# Nanobody mutations at the helix and strand face of uS10

Target, bacterial small ribosomal subunit protein uS10: MATQKIRIRLKAYDSKLLDQSAGEIVETAKRTGAKVAGPIPLPTRINKFTVLRSPHVDKKSREQFEIRTHKRLLDILEPTQQTLDALMKLDLSAGVDVEIKS

Starting nanobody (VHH): DVQLVESGGGSVQAGGSLRLSCAASGKTSSLLWMGWFRQAPGKEREGVAAGLTVIDSTYYADSVKGRFTVSLDNAENTVYLQMNSLKPEDTALYYCAAGGIGATPNIPNQKNIYWGQGTQVTVSS

Here is the predicted structure of the unmutated complex.
Amino acid sequence: MATQKIRIRLKAYDSKLLDQSAGEIVETAKRTGAKVAGPIPLPTRINKFTVLRSPHVDKKSREQFEIRTHKRLLDILEPTQQTLDALMKLDLSAGVDVEIKS
Amino acid sequence: DVQLVESGGGSVQAGGSLRLSCAASGKTSSLLWMGWFRQAPGKEREGVAAGLTVIDSTYYADSVKGRFTVSLDNAENTVYLQMNSLKPEDTALYYCAAGGIGATPNIPNQKNIYWGQGTQVTVSS
Repeated sequence: MATQKIRIRLKAYDSKLLDQSAGEIVETAKRTGAKVAGPIPLPTRINKFTVLRSPHVDKKSREQFEIRTHKRLLDILEPTQQTLDALMKLDLSAGVDVEIKS
Repeated sequence: DVQLVESGGGSVQAGGSLRLSCAASGKTSSLLWMGWFRQAPGKEREGVAAGLTVIDSTYYADSVKGRFTVSLDNAENTVYLQMNSLKPEDTALYYCAAGGIGATPNIPNQKNIYWGQGTQVTVSS
């Protein structure tokens, strides 16, 4: 018996790459007869840190950097064997992190 | 990353049975399947069997259908291979393998497959 849904959470530092990968998953699921909810943007995680360029703290030598983690959530509803076979054949970018819940 | 640890290999006479197990640790939430490949001396690694983590479905190589059974324990992140009616041609190094989106359980030359270190199965006539 097929499961009711698969929930996929995608994360990446590159939002364009993330949206491309989400689109590929959605297209694949729809092409194989599954229904898709999303992709939904989740709150972006922003990590800020400060790096001194020089040991001289009294200079305007500080640089502040941000690392943004973009997130998307999608559900594949009533996935079939064909759906999972097709997902296994996708060529997703190495910069996209995938978490799968069922 | 995912780490895979196999156990259960050994020697058995033709017609006998063995059960392999493989426990996964690390980022296991990225996996769509866990399964087994094997490599006999001088031959290419081939897919043997795999189970999907998200639906109740399995894959088997034609050469093992009806003799081998793959099963998953998702609570333990563990895959098992029950090998019955073993033949000398089943002699090989058996690798636990796992993959997610972008990795298939029947093609070993994919960069998105996680591999165990292998466990030897020897079937004597």

The site on uS10 combined a helix carrying Q81, L84, D85, L87 and M88, the loop after it with L90 and L92, and strands bearing I6, I8 and D97 to K101. The nanobody approached it with all three CDRs. Numbering ran sequentially along each chain, without an antibody scheme.

All structures and effects on binding came from computational prediction, and none was measured. Each trial was compared with the template, meaning the best design up to that point.

## CDR2 and its neighbours along the helix

Trial 1 introduced I55L/S57R into CDR2, and the predicted interface was better than that of the starting design. I55 had packed against target Q81 and L84, whereas L55 lay against Q4 and L84. R57 kept the serine's hydrogen bond to target Q81 and also rested on L84, as arginine's long aliphatic stem allows. The trial could not divide the credit between the mutations, and both entered the template.

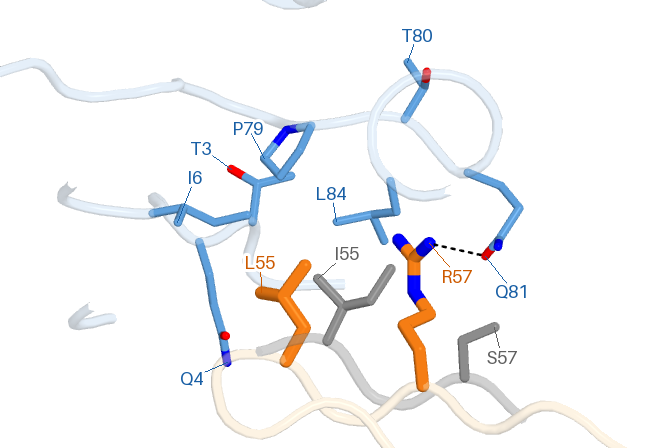
I55L/S57R near target Q4, Q81 and L84, with old side chains in gray, new ones in orange and target residues in blue. In every panel, a dashed line is a polar contact in that particular model; the description keeps to bonds found in a majority of the models.

Trial 2 made L32S/W33V in CDR1, giving a far weaker predicted binder. L32 had covered target M88 and I100, and W33 had leaned on M88. The variant could not be placed reliably on the target. Shrinking both side chains probably removed hydrophobic cover or support for nearby loops, though neither could be blamed alone.

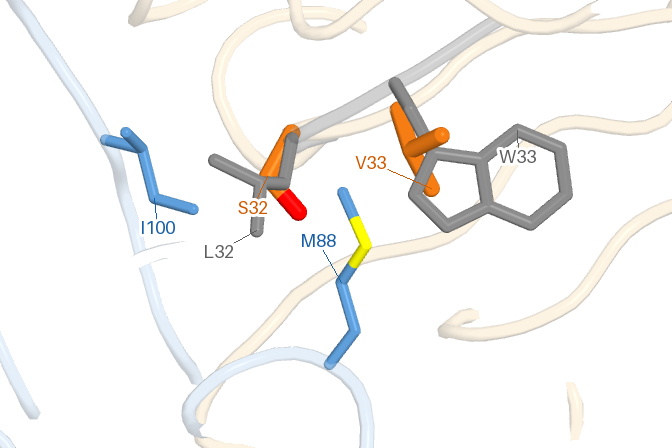
L32S/W33V laid onto the template's pose, beside target M88 and I100.

In trial 3, R57K/P105E was computed to perform far worse than the template. R57 had engaged target Q81 and L84, while P105 in CDR3 had packed against M88. No dependable binding pose emerged. Lysine offered fewer hydrogen-bond donors, and glutamate replaced a rigid nonpolar ring with a charge, so either might have contributed.

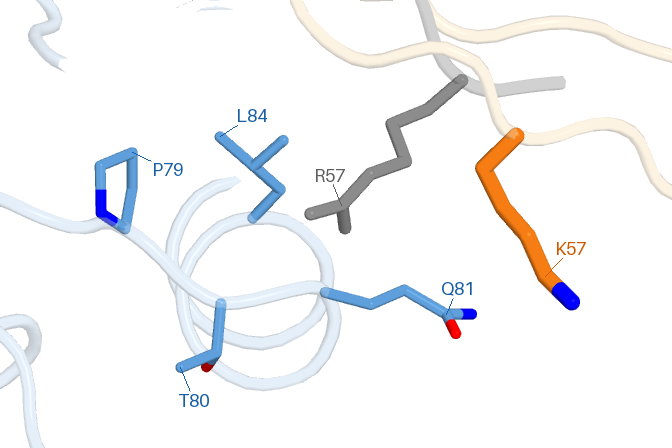
The R57K part of the pair, near target Q81 and L84.

With L55S in trial 4, predicted binding held roughly steady. The leucine's packing against target Q4 and L84 dwindled to a graze of L84. Meanwhile, binder R57 gained a salt bridge to target D85, and binder Y59 lost a hydrogen bond to Q81. These shifts may have balanced out, and the template kept L55.

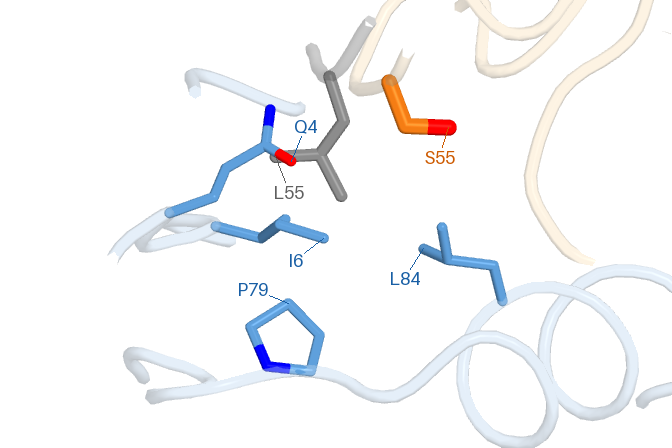
L55S near target Q4, I6 and L84.

## CDR3 at the end of the helix

Trial 5 tested T104I, and the modelled interface was worse than the template's. Threonine and isoleucine both packed against target M88 and K89, so the contacts did not explain the loss. Extra hydrophobic bulk here brought no new partner.

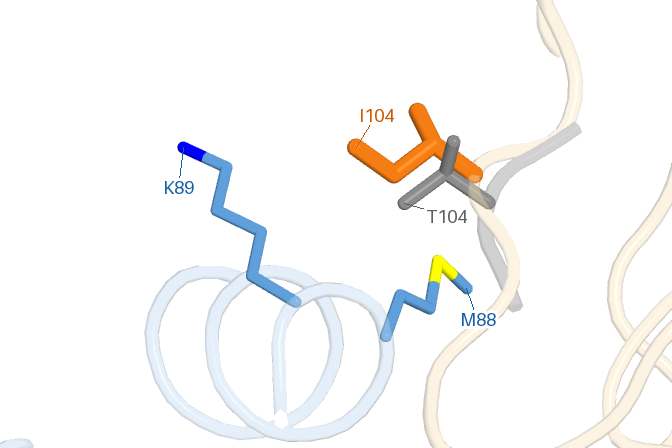
T104I beside target M88 and K89.

The I101D variant of trial 6 was a far weaker binder by prediction. I101 had nestled among target L90, L92 and I100, and with aspartate no convincing complex was found. Burying a carboxylate among nonpolar side chains costs it its water without supplying a partner, which likely accounted for the drop.

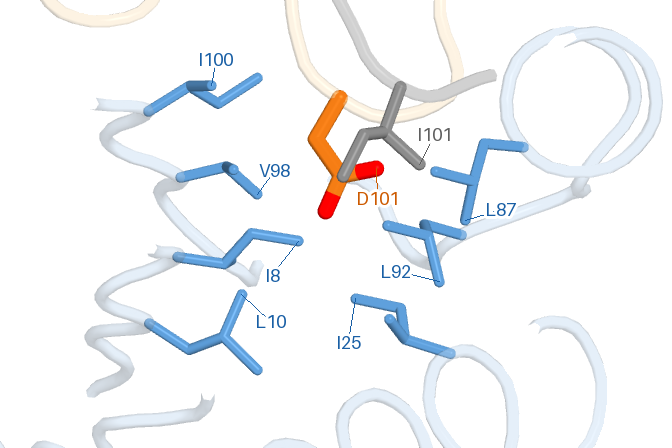
I101D laid onto the template's pose, among target I8, L87, L92 and I100.

In trial 7, A103S was predicted to outperform the template. Both residues made the same backbone-to-backbone hydrogen bond with target M88. The small hydroxyl may have suited the loop's shape or its contact with water, but no new interaction accounted for the gain. S103 was carried forward.

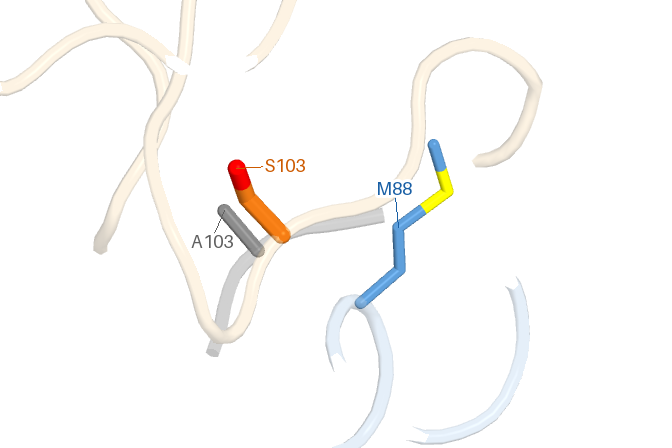
A103S beside target M88.

## The strand edge and the helix face

When trial 8 introduced V54D into CDR2, predicted binding declined sharply. V54 had packed against target I6, I100, K101 and S102, with a backbone hydrogen bond to S102. Aspartate retained only packing and a hydrogen bond at S102. Binder L52 gained contact with target M88 and binder Y59 bonded to D85, but these apparently could not replace the nonpolar fit against the strands.

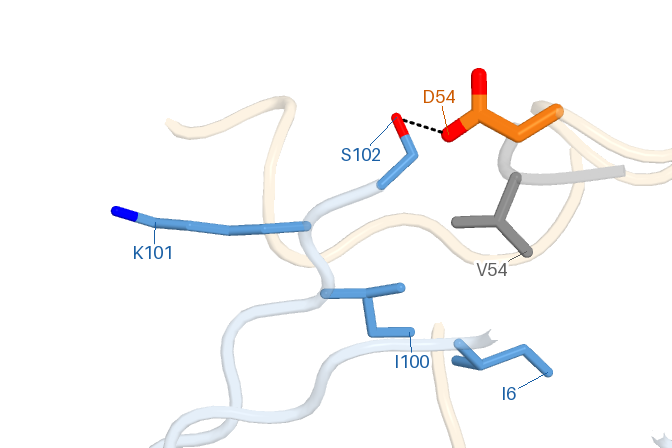
V54D near target I6, I100, K101 and S102.

Trial 9 tried L32M, and the computed interface came out worse. Leucine had bridged target M88 on the helix and I100 on the strand. Methionine lay against L84, L87 and M88, all on the helix. Losing the link to the strand may have mattered more than the added helix packing.

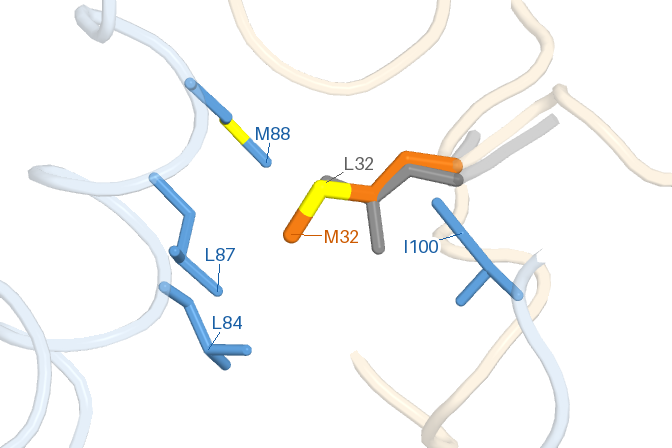
L32M among target L84, L87, M88 and I100.

Y59E, in trial 10, was expected to be a weaker binder than the template. The CDR2 tyrosine had hydrogen-bonded to target Q81 and packed against M88. Glutamate did neither and put a negative charge near target D85, where repulsion probably added to the loss.

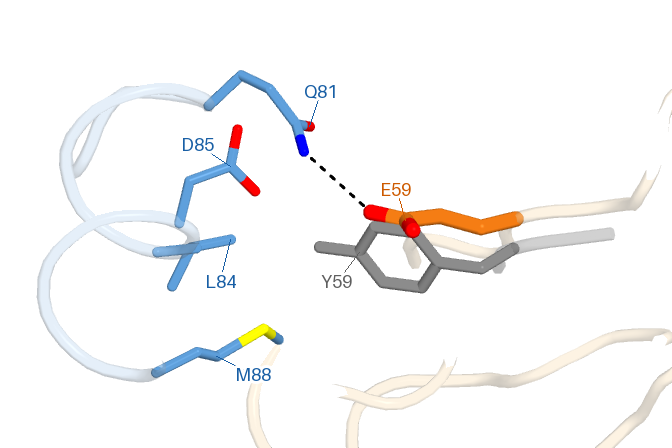
Y59E near target Q81, D85 and M88.

In trial 11, the reversion L55I performed worse than the template in the prediction. Isoleucine kept target L84 but lost Q4. Elsewhere, binder L52 gained packing on target M88, R57 on Q81, and Y59 bonded to D85, while P105 left M88. Since serine had also lost Q4 without a penalty, isoleucine's branching close to the backbone was a more plausible cause. The result suggested that leucine had contributed in trial 1.

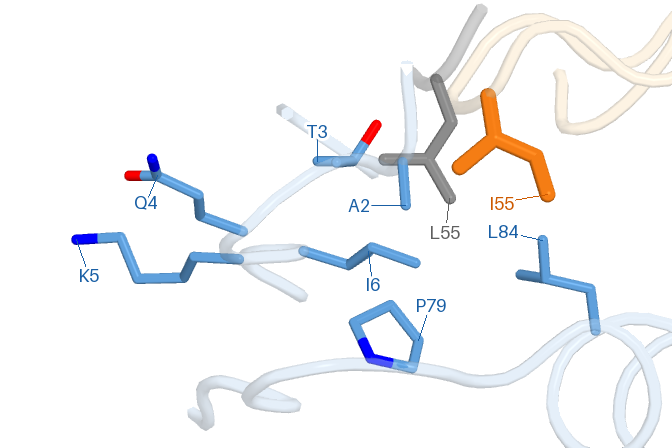
L55I near target Q4, I6 and L84.

With V54H/Y59W in trial 12, modelled binding declined. H54 still packed against target I100 and S102, but lost the valine's contacts with I6 and K101 and its backbone hydrogen bond. W59 found no lasting partner where tyrosine had reached target Q81 and M88. Both larger side chains seemed to fit poorly, though their costs could not be separated.

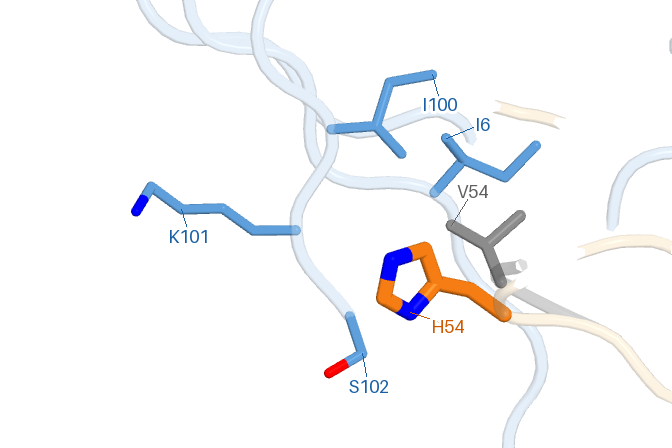
The V54H part of the pair, near target I6, I100, K101 and S102.

Trial 13 made R57K alone, and the predicted interface was worse than the template's. Lysine packed against target Q81 but lost the hydrogen bond to it and the contact with L84. New packing by binder W33 and L52 on target M88, and by V54 on L84, did not compensate. Positive charge alone therefore seemed insufficient. The milder loss than in trial 3 hinted that P105E had added harm there, although the template had since changed.

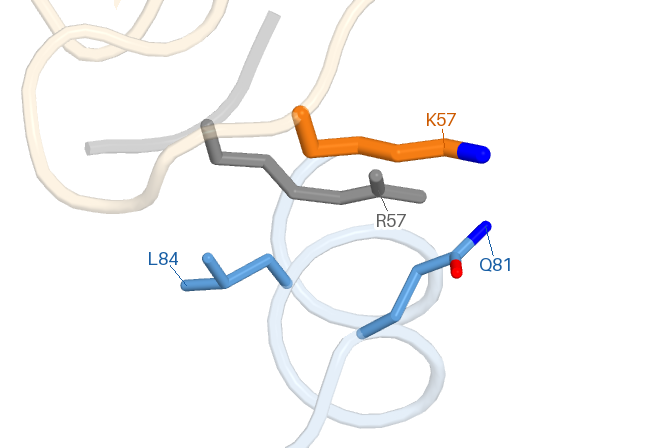
R57K beside target Q81 and L84.

Trial 14 combined W33K/L52F, yielding a weaker predicted binder. W33 had only brushed target M88, whereas K33 packed against it and formed a salt bridge with D85. F52 added target Q81 to the leucine's contact with L84. Binder V54, Y59 and I101 picked up target L84, Q81 and L87 respectively, but Y59 and T104 lost M88, and I101 lost L90. That rearrangement may have outweighed the salt bridge, and neither mutation was tested alone.

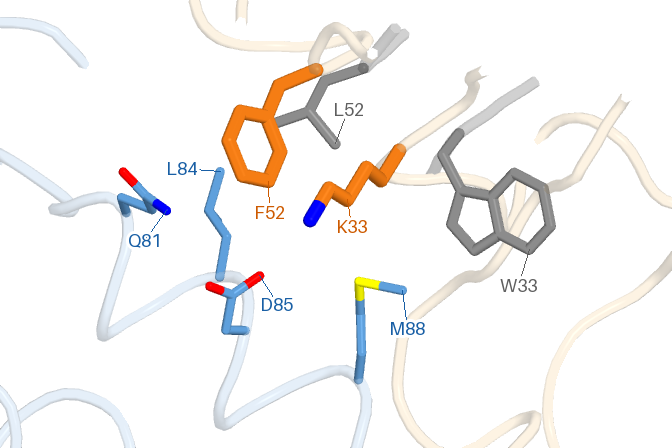
W33K/L52F near target Q81, L84, D85 and M88.

## The CDR3 backbone beside L87 and M88

In trial 15, G102P was computed to fare far worse than the template. G102 had formed a backbone-to-backbone hydrogen bond with target L87, and the variant had no trustworthy pose. Proline lacks an amide hydrogen and restricts the backbone, so it probably disrupted the bond or the turn that presented it.

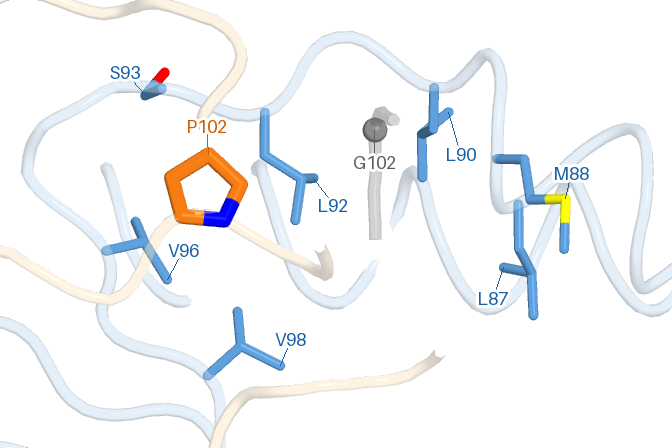
G102P laid onto the template's pose, near target L87, M88, L90 and L92.

When trial 16 introduced S103Y, predicted binding fell steeply. Serine had held the backbone hydrogen bond to target M88, while the tyrosine variant could not be positioned with confidence. Alanine and serine had both been accommodated, suggesting too little room for an aromatic ring.

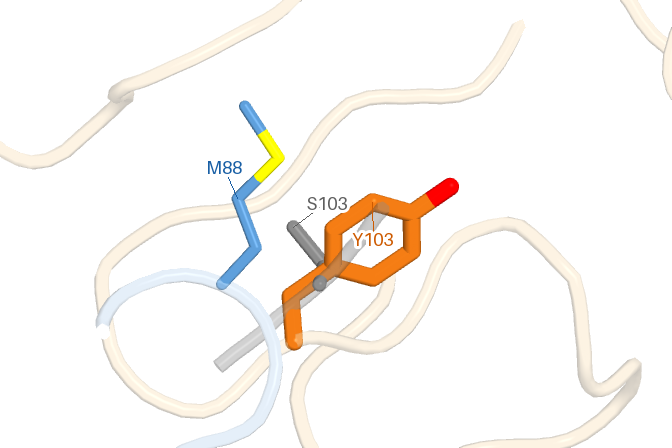
S103Y beside target M88.

Trial 17 made T104G, and the modelled interface was better than the template's. Threonine had packed against target M88, which glycine hardly touched, so added contact at this position was not the explanation. Together with T104I, this suggested that a branched side chain hindered the loop and that glycine let it settle. G104 was kept.

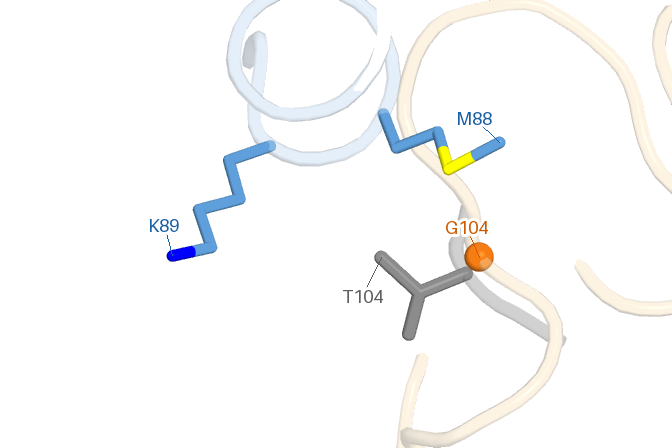
T104G beside target M88 and K89.

## What the predictions favored on uS10

The best design carried I55L/S57R/A103S/T104G. It had a confidently modelled interface and was predicted to bind far better than the starting nanobody.

Final sequence: DVQLVESGGGSVQAGGSLRLSCAASGKTSSLLWMGWFRQAPGKEREGVAAGLTVLDRTYYADSVKGRFTVSLDNAENTVYLQMNSLKPEDTALYYCAAGGIGSGPNIPNQKNIYWGQGTQVTVSS

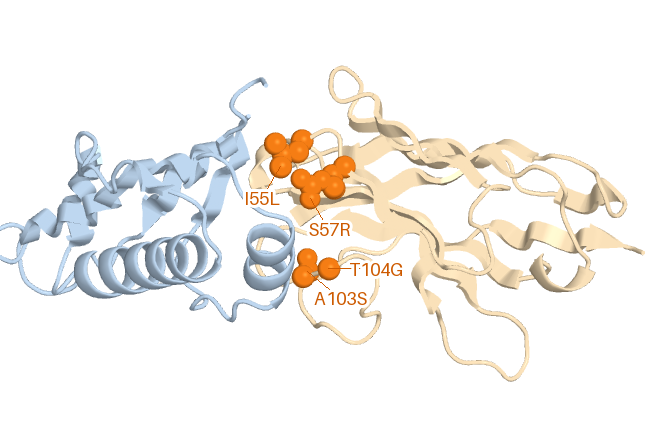
The final complex, with the target in pale blue, the binder in pale orange and side chains that differ from the start as orange spheres.

The predictions favored aliphatic side chains on the target's nonpolar face: binder I101 among target I8, L90, L92 and I100, L32 across M88 and I100, and V54 against I6 and the chain's end. In CDR3 they favored small residues at 102 to 104, with G102 and S103 bonding to the backbone of target L87 and M88, and P105 resting on M88.

Along the helix, binder R57 and Y59 each paired a hydrogen bond to target Q81 with packing, on L84 and M88 respectively. Position 55 did about equally well with leucine or serine, and less well with isoleucine. Binder K27's salt bridge to target D97 and S29's backbone bond to I100 were present in both the starting and final designs but were never tested.

The predictions disfavored acidic residues at binder positions 54, 59 and 101, methionine at 32, lysine at 57, proline at 102 and bulky side chains at 103 or 104. Extra contacts, even a salt bridge to target D85, did not by themselves make a better predicted binder.